# Fitting a minibinder to the helical face of a PIN family toxin

A surface that mixes hydrocarbon with polar and charged groups poses a chemical problem for a binder. Covering the nonpolar side chains releases water, but any polar group buried along with them needs a new partner. The target here, a putative PIN family toxin from a Thiothrix toxin-antitoxin system, presented such a surface to a 63-residue minibinder.

Target sequence: MTEQPLRVVVDTNVLLSFLMKHTSKPGVLVTYILQQHQALLSTNTLRELVDKCSRAKFRPYFSEAEAQKLVQLLSQVGETVTVNITITDCRDAKDNQFLELAIAGNADLLVSGDKDLLDLHPYQGIPILTPHDSLLFLGVEYGKA

Starting binder: QPIEEMSAFEVLLSAIYIYRKFRRNPRVARMADDLMKAILASEGGMEKEFQAALARIVKPANQ

Modelled complex:
Amino acid sequence: MTEQPLRVVVDTNVLLSFLMKHTSKPGVLVTYILQQHQALLSTNTLRELVDKCSRAKFRPYFSEAEAQKLVQLLSQVGETVTVNITITDCRDAKDNQFLELAIAGNADLLVSGDKDLLDLHPYQGIPILTPHDSLLFLGVEYGKA
Amino acid sequence: QPIEEMSAFEVLLSAIYIYRKFRRNPRVARMADDLMKAILASEGGMEKEFQAALARIVKPANQ
């Protein structure tokens, strides 16, 4: 069977949504990506995740232990991509790191709920999809049961 | 690490890791996949199935 894993970049806010409620659409999506596909990471995207997870506003939703376990899992099963390119196409400059990662890592999909990123879809042939649309995109690939 | 001290989210992450590391063992991979599905469905009232799946993966935890 041609069930080759797709290479997927996940916006930090989607990972935060997974931490906040794992049964949400972002949570279900990230679970399937980590289980069945290849999550792509860079030093910059990992640093942003760690930094955001440390913010006090998230403590009511997830513990530091839960956040640390996600970072550990991403490091264990994700692929760290060396990013040597600079992109400035996104209106929000800090979001260019996801485009850089997607291009440098030969991504098949970039998942984001951010309008500035979504407005660039498709980016050099790479779909940029919401968690909802990403589930549809990957669900056809998994076969429905 | 006793599984009784883990949140449902932490168990989910462990199940993902087990699936990825042991996917060439069909029995282990299926158990991990079943646990992931049970956890994702647990707010829908599948708590007993969740606890049963959890027990099958972690034996013996701290009991």
């Amino acid at each position: 069977m041609t069930e080759q894993p797709l290479r997927v970049v996940v916006d930090t806010n989607v990972l935060l949504s997974f931490l906040m409620k794992h049964t949400s659409k972002p949570g279900v999506l990230v679970t399937y990506i980590l289980q069945q596909h290849q999550a792509l990471l860079s030093t910059n995207t990992l640093r942003e995740l760690v930094d955001k997870c440390s913010r006090a506003k998230f403590r009511p939703y997830f513990s530091e232990a839960e956040a640390q376990k996600l970072v550990q899992l991403l490091s264990q099963v994700g692929e760290t991509v060396t990013v040597n390119i600079t992109i400035t196409d996104c209106r929000d400059a800090k979001d260019n790191q996801f485009l850089e990662l997607a291009i440098a890592g030969n991504a098949d999909l970039l998942v984001s709920g951010d309008k500035d990123l979504l407005d660039l879809h498709p980016y050099q042939g790479i779909p940029i999809l919401t968690p909802h649309d990403s589930l549809l995109f990957l669900g056809v690939e998994y076969g429905k049961a | 690490q006793p599984i009784e001290e883990m949140s449902a989210f932490e168990v989910l992450l462990s199940a993902i890791y087990i699936y990825r590391k042991f996917r060439r063992n069909p029995r282990v991979a299926r158990m991990a996949d079943d646990l992931m599905k049970a956890i994702l469905a647990s707010e829908g009232g599948m708590e007993k199935e969740f606890q049963a799946a959890l027990a099958r993966i972690v034996k013996p935890a701290n009991q």

All structures and effects on binding came from computational prediction, and none was measured.

In the starting model, the binder's first helix laid Phe9, Leu12, Leu13, Ile16 and Tyr17 along a target patch that included Phe18, Leu34, Leu70 and Leu73. The target's Glu66 and Lys69 bordered one end, and its Gln35 met both the first and second binder helices at the other. Each variant below carried mutations in the binder and was compared with the parent, the best design up to that point.

## The first helix and the nonpolar patch

With phenylalanine 9 changed to leucine, the binder ended up with about the same predicted binding. Leucine reached the target's Phe18, Leu19, His22 and Glu66 just as the ring had, suggesting that aromaticity was dispensable. The starting design remained the parent.

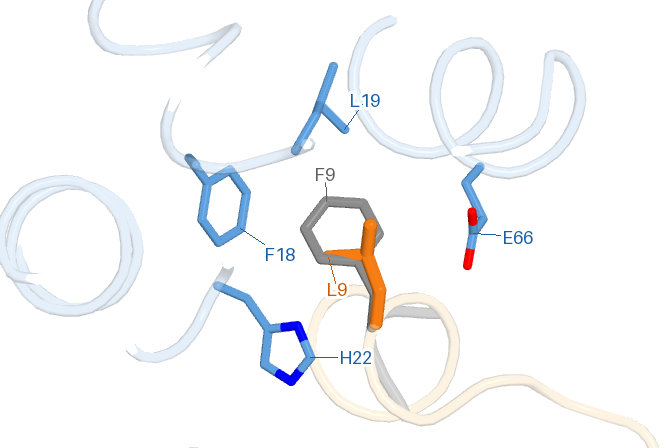
Phenylalanine 9 to leucine beside the target's Phe18, Leu19, His22 and Glu66, with the old side chain gray, the new one orange and target residues blue. Only one of the repeated predictions is pictured each time, with dashes for its possible hydrogen bonds; only those that persist from model to model count as bonds in the text.

Phenylalanine 9 to tyrosine, leucine 12 to glutamate and serine 14 to glutamate together seemed to hurt predicted binding badly. The model could no longer place the binder reliably. Leu12 had rested on the target's Phe18 and His22, where a carboxylate might be costly to bury, although the new hydroxyl at position 9 could also have contributed.

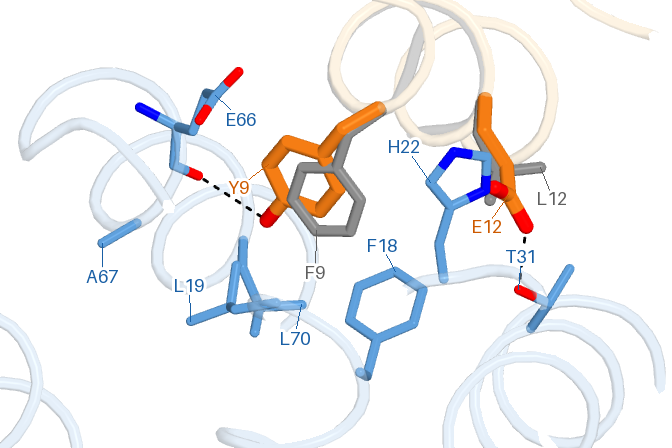
Phenylalanine 9 to tyrosine and leucine 12 to glutamate, with the target's Phe18, Leu19, His22 and Leu70.

Carrying leucine 13 to tyrosine, tyrosine 19 to methionine and arginine 20 to tyrosine, the next variant was predicted to be a far weaker binder than the parent. No dependable arrangement emerged. A large ring may have crowded the space Leu13 had filled among the target's Phe18, Lys69, Leu70 and Leu73. The other mutations removed groups that had hydrogen bonded to the target's Gln36 and nearby backbone.

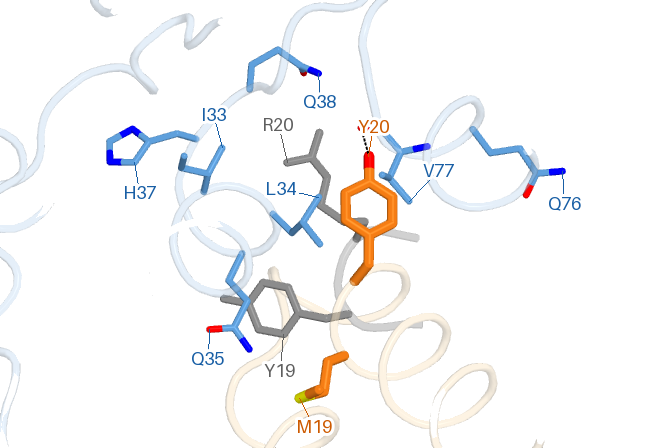
Arginine 20 to tyrosine and tyrosine 19 to methionine, with the target's Leu34, Gln35, His37 and Val77.

Introducing serine 7 to threonine, alanine 8 to glutamate and isoleucine 16 to aspartate sharply lowered predicted binding. The docking became uncertain. Ser7 and Ala8 were peripheral, whereas Ile16 had nestled against the target's Thr31, Leu34 and Leu73. A charge in that largely nonpolar setting was the likeliest cause, though it was not tested alone.

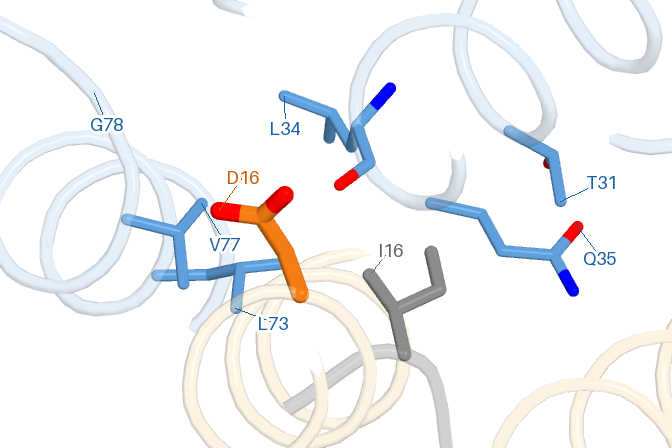
Isoleucine 16 to aspartate, overlaid on the parent's pose, with the target's Thr31, Leu34 and Leu73.

The effect of phenylalanine 9 to serine, glutamate 10 to histidine and arginine 20 to glutamate was much weaker predicted binding. Again the complex had no trustworthy geometry. Serine offered little to cover the target's Phe18 and Leu19, histidine removed a negative charge beside its Lys69, and glutamate could not donate arginine's hydrogen bonds to the target's backbone. Their separate costs were unknown.

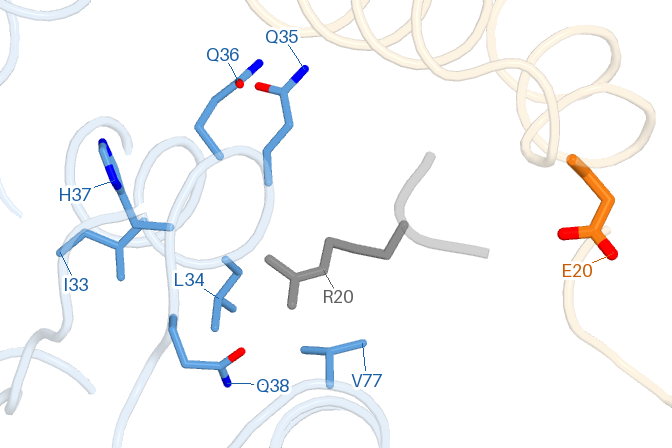
Arginine 20 to glutamate, overlaid on the parent's pose, with the target's Leu34, Gln35, His37 and Val77.

When leucine 13 to methionine was evaluated, the result was a tighter predicted binder. Methionine kept the contacts with the target's Phe18, Lys69, Leu70 and Leu73, while the binder's Phe9 now also reached Leu70. The flexible, unbranched chain may have let its neighbors settle slightly differently. This variant became the parent.

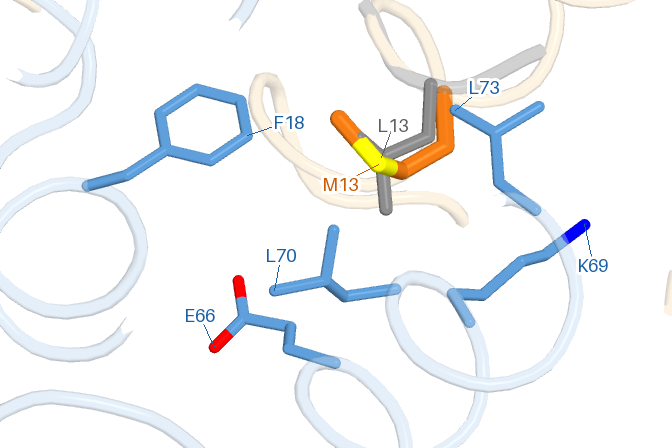
Leucine 13 to methionine among the target's Phe18, Lys69, Leu70 and Leu73.

## The patch and its border with Gln35

As for tyrosine 17 to phenylalanine, aspartate 33 to serine and proline 60 to alanine, the binder ended up with better predicted binding. Phe17 still lay on the target's Leu73 and Gln76, and Ser33 still hydrogen bonded to its Gln35. Position 60 made no lasting contact with the target, and the binder's Arg20 lost its bond to the target's Val77 backbone. These contacts did not explain the gain, and no single mutation could be credited. All three were carried forward in the new parent.

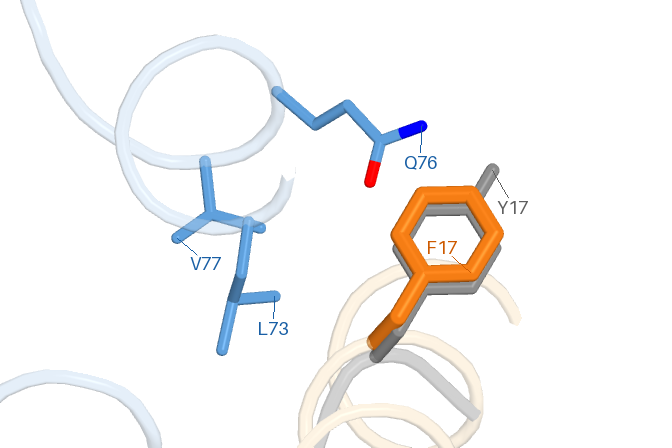
Tyrosine 17 to phenylalanine beside the target's Leu73, Gln76 and Val77.

Tested on this parent, phenylalanine 9 to leucine seemed neutral for predicted binding. Leucine gave up the target's Leu70 but retained the ring's other partners, and the binder's Ser14 formed a hydrogen bond to the target's Lys69. Phenylalanine was kept.

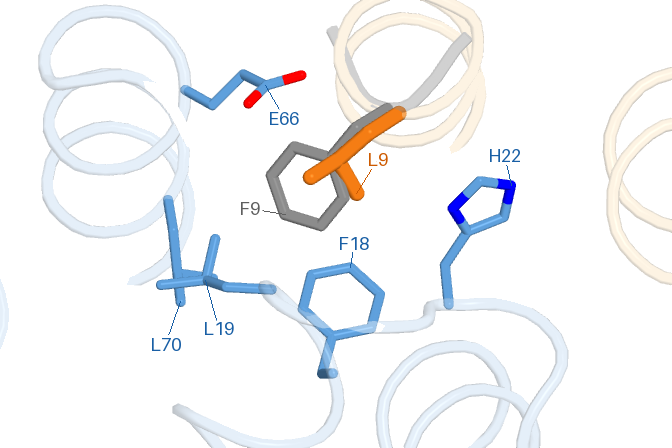
Phenylalanine 9 to leucine with the target's Phe18, Leu19, His22, Glu66 and Leu70.

Carrying methionine 13 back to leucine, the binder was no different in computed affinity from the parent. Leucine touched the same target residues, while the binder's Phe9 lost Leu70 and its Ser14 and Arg20 gained hydrogen bonds. Methionine stayed, but its earlier advantage apparently depended on the surrounding sequence.

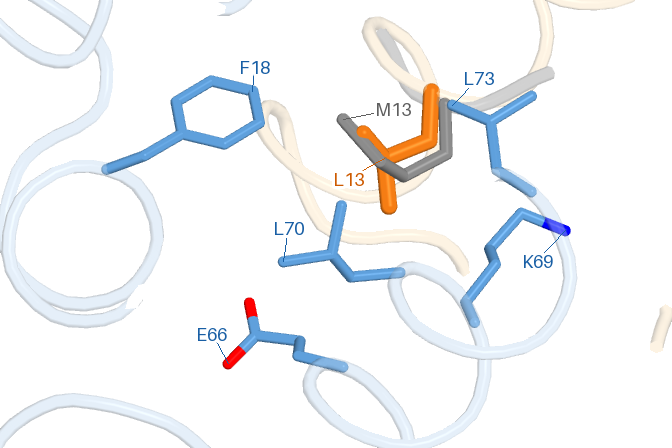
Methionine 13 to leucine among the target's Phe18, Lys69, Leu70 and Leu73.

Introducing glutamine 1 to tyrosine, phenylalanine 17 to leucine and methionine 36 to tyrosine greatly lowered the expected affinity. Tyr1 made no lasting contact, and Leu17 still met the target's Leu73 and Gln76. Tyr36 reached the target's Thr31 and hydrogen bonded to its Gln35, while the binder's Ser33 lost its own bond there and its Glu10 no longer lay against the target's Lys69. The bulky ring at 36 may have disturbed the fit, but the contacts hardly accounted for so large a loss.

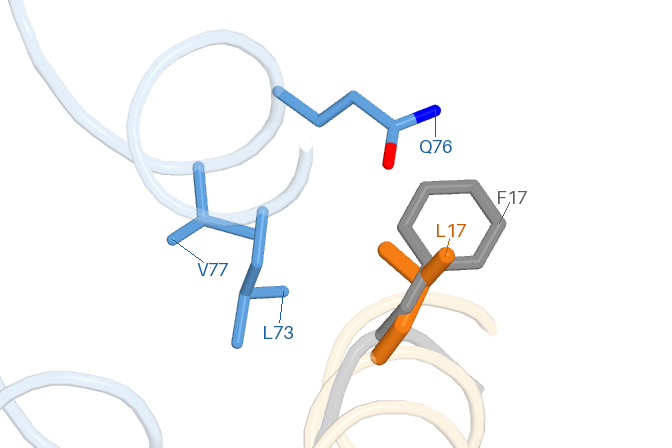
Phenylalanine 17 to leucine beside the target's Leu73, Gln76 and Val77.

The effect of tyrosine 19 to histidine, arginine 20 to tyrosine and methionine 36 to glutamate was weaker predicted binding. His19 lacked the hydrogen bond to the target's Gln36. Tyr20 touched only its Val77, abandoning Gln35 and the backbone of Leu34 and His37. Glu36 added a hydrogen bond to the target's Gln35, which apparently did not compensate. The parent was retained.

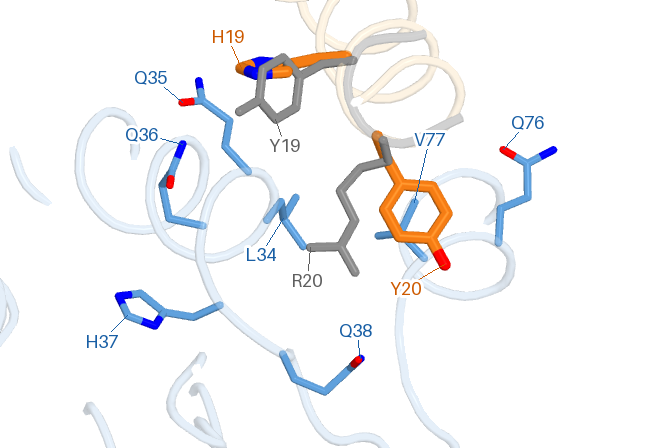
Arginine 20 to tyrosine and tyrosine 19 to histidine, with the target's Leu34, Gln35, Gln36, His37 and Val77.

## The polar rim

When leucine 12 to histidine was evaluated, the variant was predicted to bind as tightly as the parent. Histidine stayed on the target's Phe18 and exchanged contact with its His22 for packing and a hydrogen bond at Thr31. The site thus seemed to accept a polar ring that found a partner, but the mutation was not adopted.

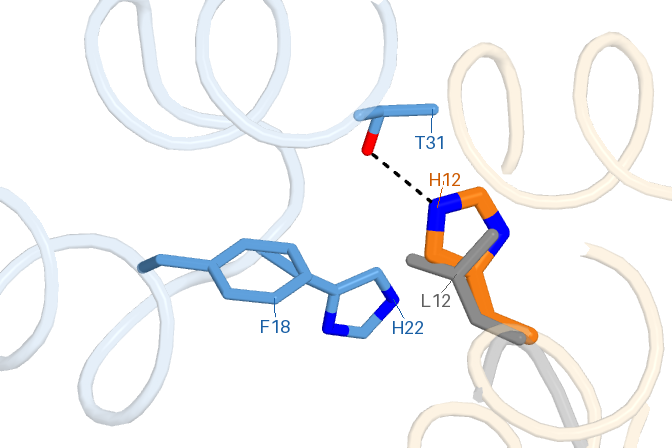
Leucine 12 to histidine with the target's Phe18, His22 and Thr31.

With serine 7 changed to asparagine, modelled binding ended up much as before. Either side chain could donate a hydrogen bond to the target's Glu66, which probably made them interchangeable despite small shifts nearby. Serine remained.

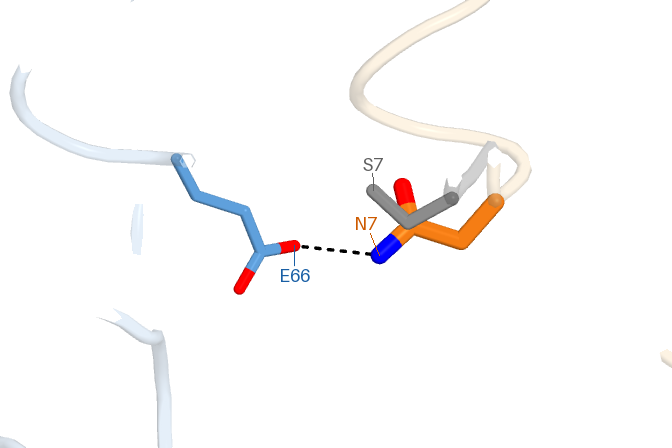
Serine 7 to asparagine beside the target's Glu66.

Serine 14 to glutamate seemed to leave predicted binding unchanged. The parent's serine only grazed the target's Lys69, whereas glutamate formed a salt bridge with it. Exposed ion pairs often gain little because water already solvates both charges, and that may have applied here. The parent stood.

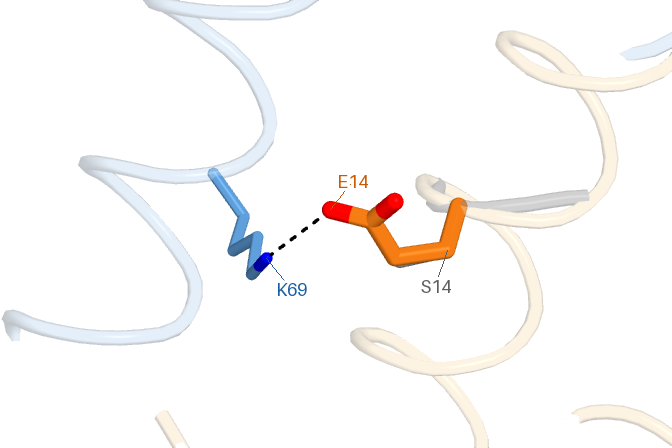
Serine 14 to glutamate beside the target's Lys69.

## Side chains across the contact face

Carrying phenylalanine 17 to serine, arginine 20 to leucine and serine 33 to threonine, the binder roughly matched the parent in expected affinity. Ser17 scarcely reached the target's Leu73 and Gln76, while Thr33 preserved the bond to its Gln35. Leu20 lost the backbone hydrogen bonds but stayed against the target's Gln35 and Val77, and the binder's Tyr19 lost its bond to Gln36. Those bonds therefore looked dispensable, and aliphatic packing at position 20 may have mattered more. None of the mutations was kept.

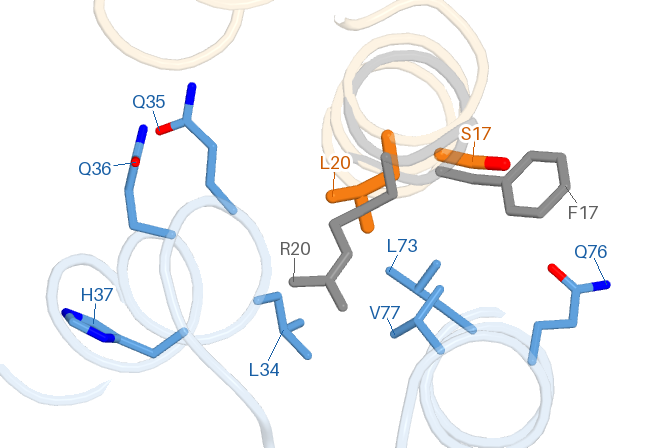
Arginine 20 to leucine and phenylalanine 17 to serine, with the target's Gln35, Leu73, Gln76 and Val77.

Introducing glutamate 43 to aspartate left predicted binding intact. Glu43 had paired with the target's Lys21 in the starting model, but by now neither acid held a persistent contact, so chain length presumably mattered little. Glutamate stayed.

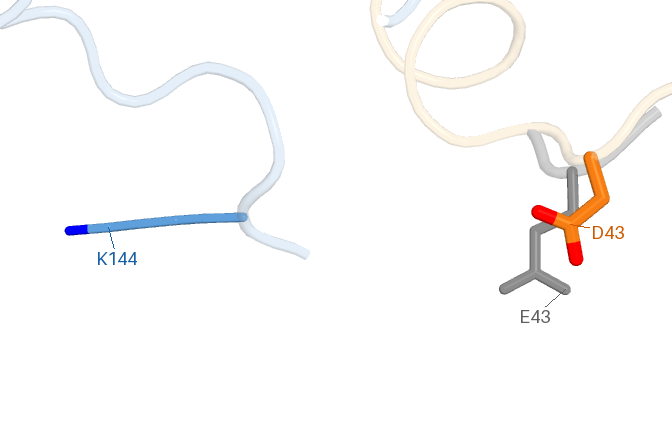
Glutamate 43 to aspartate with the target's Lys144.

The effect of phenylalanine 9 to leucine, methionine 13 to alanine and phenylalanine 17 to methionine was that predicted binding became neither stronger nor weaker. Leu9 lost the target's Leu70, and Ala13 merely brushed its Lys69 and Leu73. Met17, one helical turn along, spread across the target's Lys69, Gln72, Leu73 and Gln76, perhaps making up for the smaller residue at 13. The parent was unchanged.

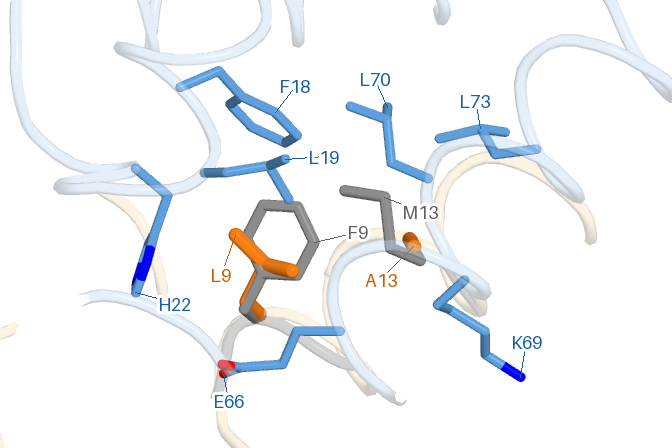
Phenylalanine 9 to leucine and methionine 13 to alanine, with the target's Phe18, Leu19, Lys69, Leu70 and Leu73.

When phenylalanine 9 to methionine was evaluated, its expected affinity was about that of the parent. Like leucine, methionine covered the target's Phe18, Leu19, His22 and Glu66 without reaching Leu70. Nonpolar bulk seemed to matter more than exact shape, and phenylalanine was retained.

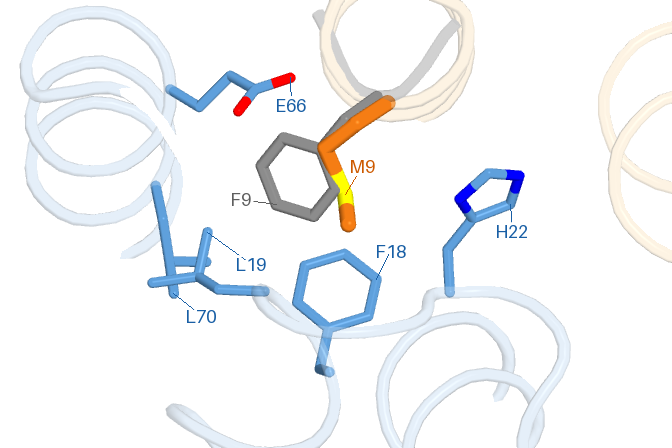
Phenylalanine 9 to methionine with the target's Phe18, Leu19, His22, Glu66 and Leu70.

## What the target asked of a binder

The best design combined leucine 13 to methionine, tyrosine 17 to phenylalanine, aspartate 33 to serine and proline 60 to alanine. Its interface was modelled with confidence, and its predicted binding was far better than that of the starting design.

Final binder: QPIEEMSAFEVLMSAIFIYRKFRRNPRVARMASDLMKAILASEGGMEKEFQAALARIVKAANQ

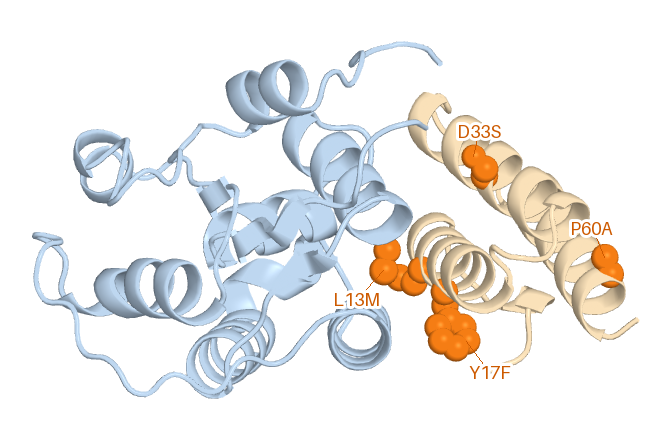
The final complex, with the target pale blue, the binder pale orange and side chains that differed from the start as orange spheres.

The predictions favored a largely nonpolar stripe at binder positions 9, 12, 13 and 16, covering the target's Phe18, Leu19, Leu34, Leu70 and Leu73. Position 9 accepted phenylalanine, leucine or methionine, position 12 leucine or histidine, and position 13 methionine or leucine, or alanine in a variant with methionine at 17. Isoleucine remained at 16. Phenylalanine served at 17, although that position appeared permissive.

Around the target's Gln35, the models favored arginine or leucine at binder position 20, a small hydroxyl side chain at 33 and methionine at 36. The binder's Leu40, never varied, covered the target's His22, Val28 and Thr31. At the rim, a hydrogen bond donor at 7 suited the target's Glu66, while an added salt bridge to its Lys69 brought no predicted gain.

The predictions favored avoiding acids at 12, 16 or 20, serine or tyrosine at 9, tyrosine at 13 or 20, and tyrosine or glutamate at 36. Each appeared only alongside other mutations in variants with poorer predicted binding, so each was a warning rather than an established cause.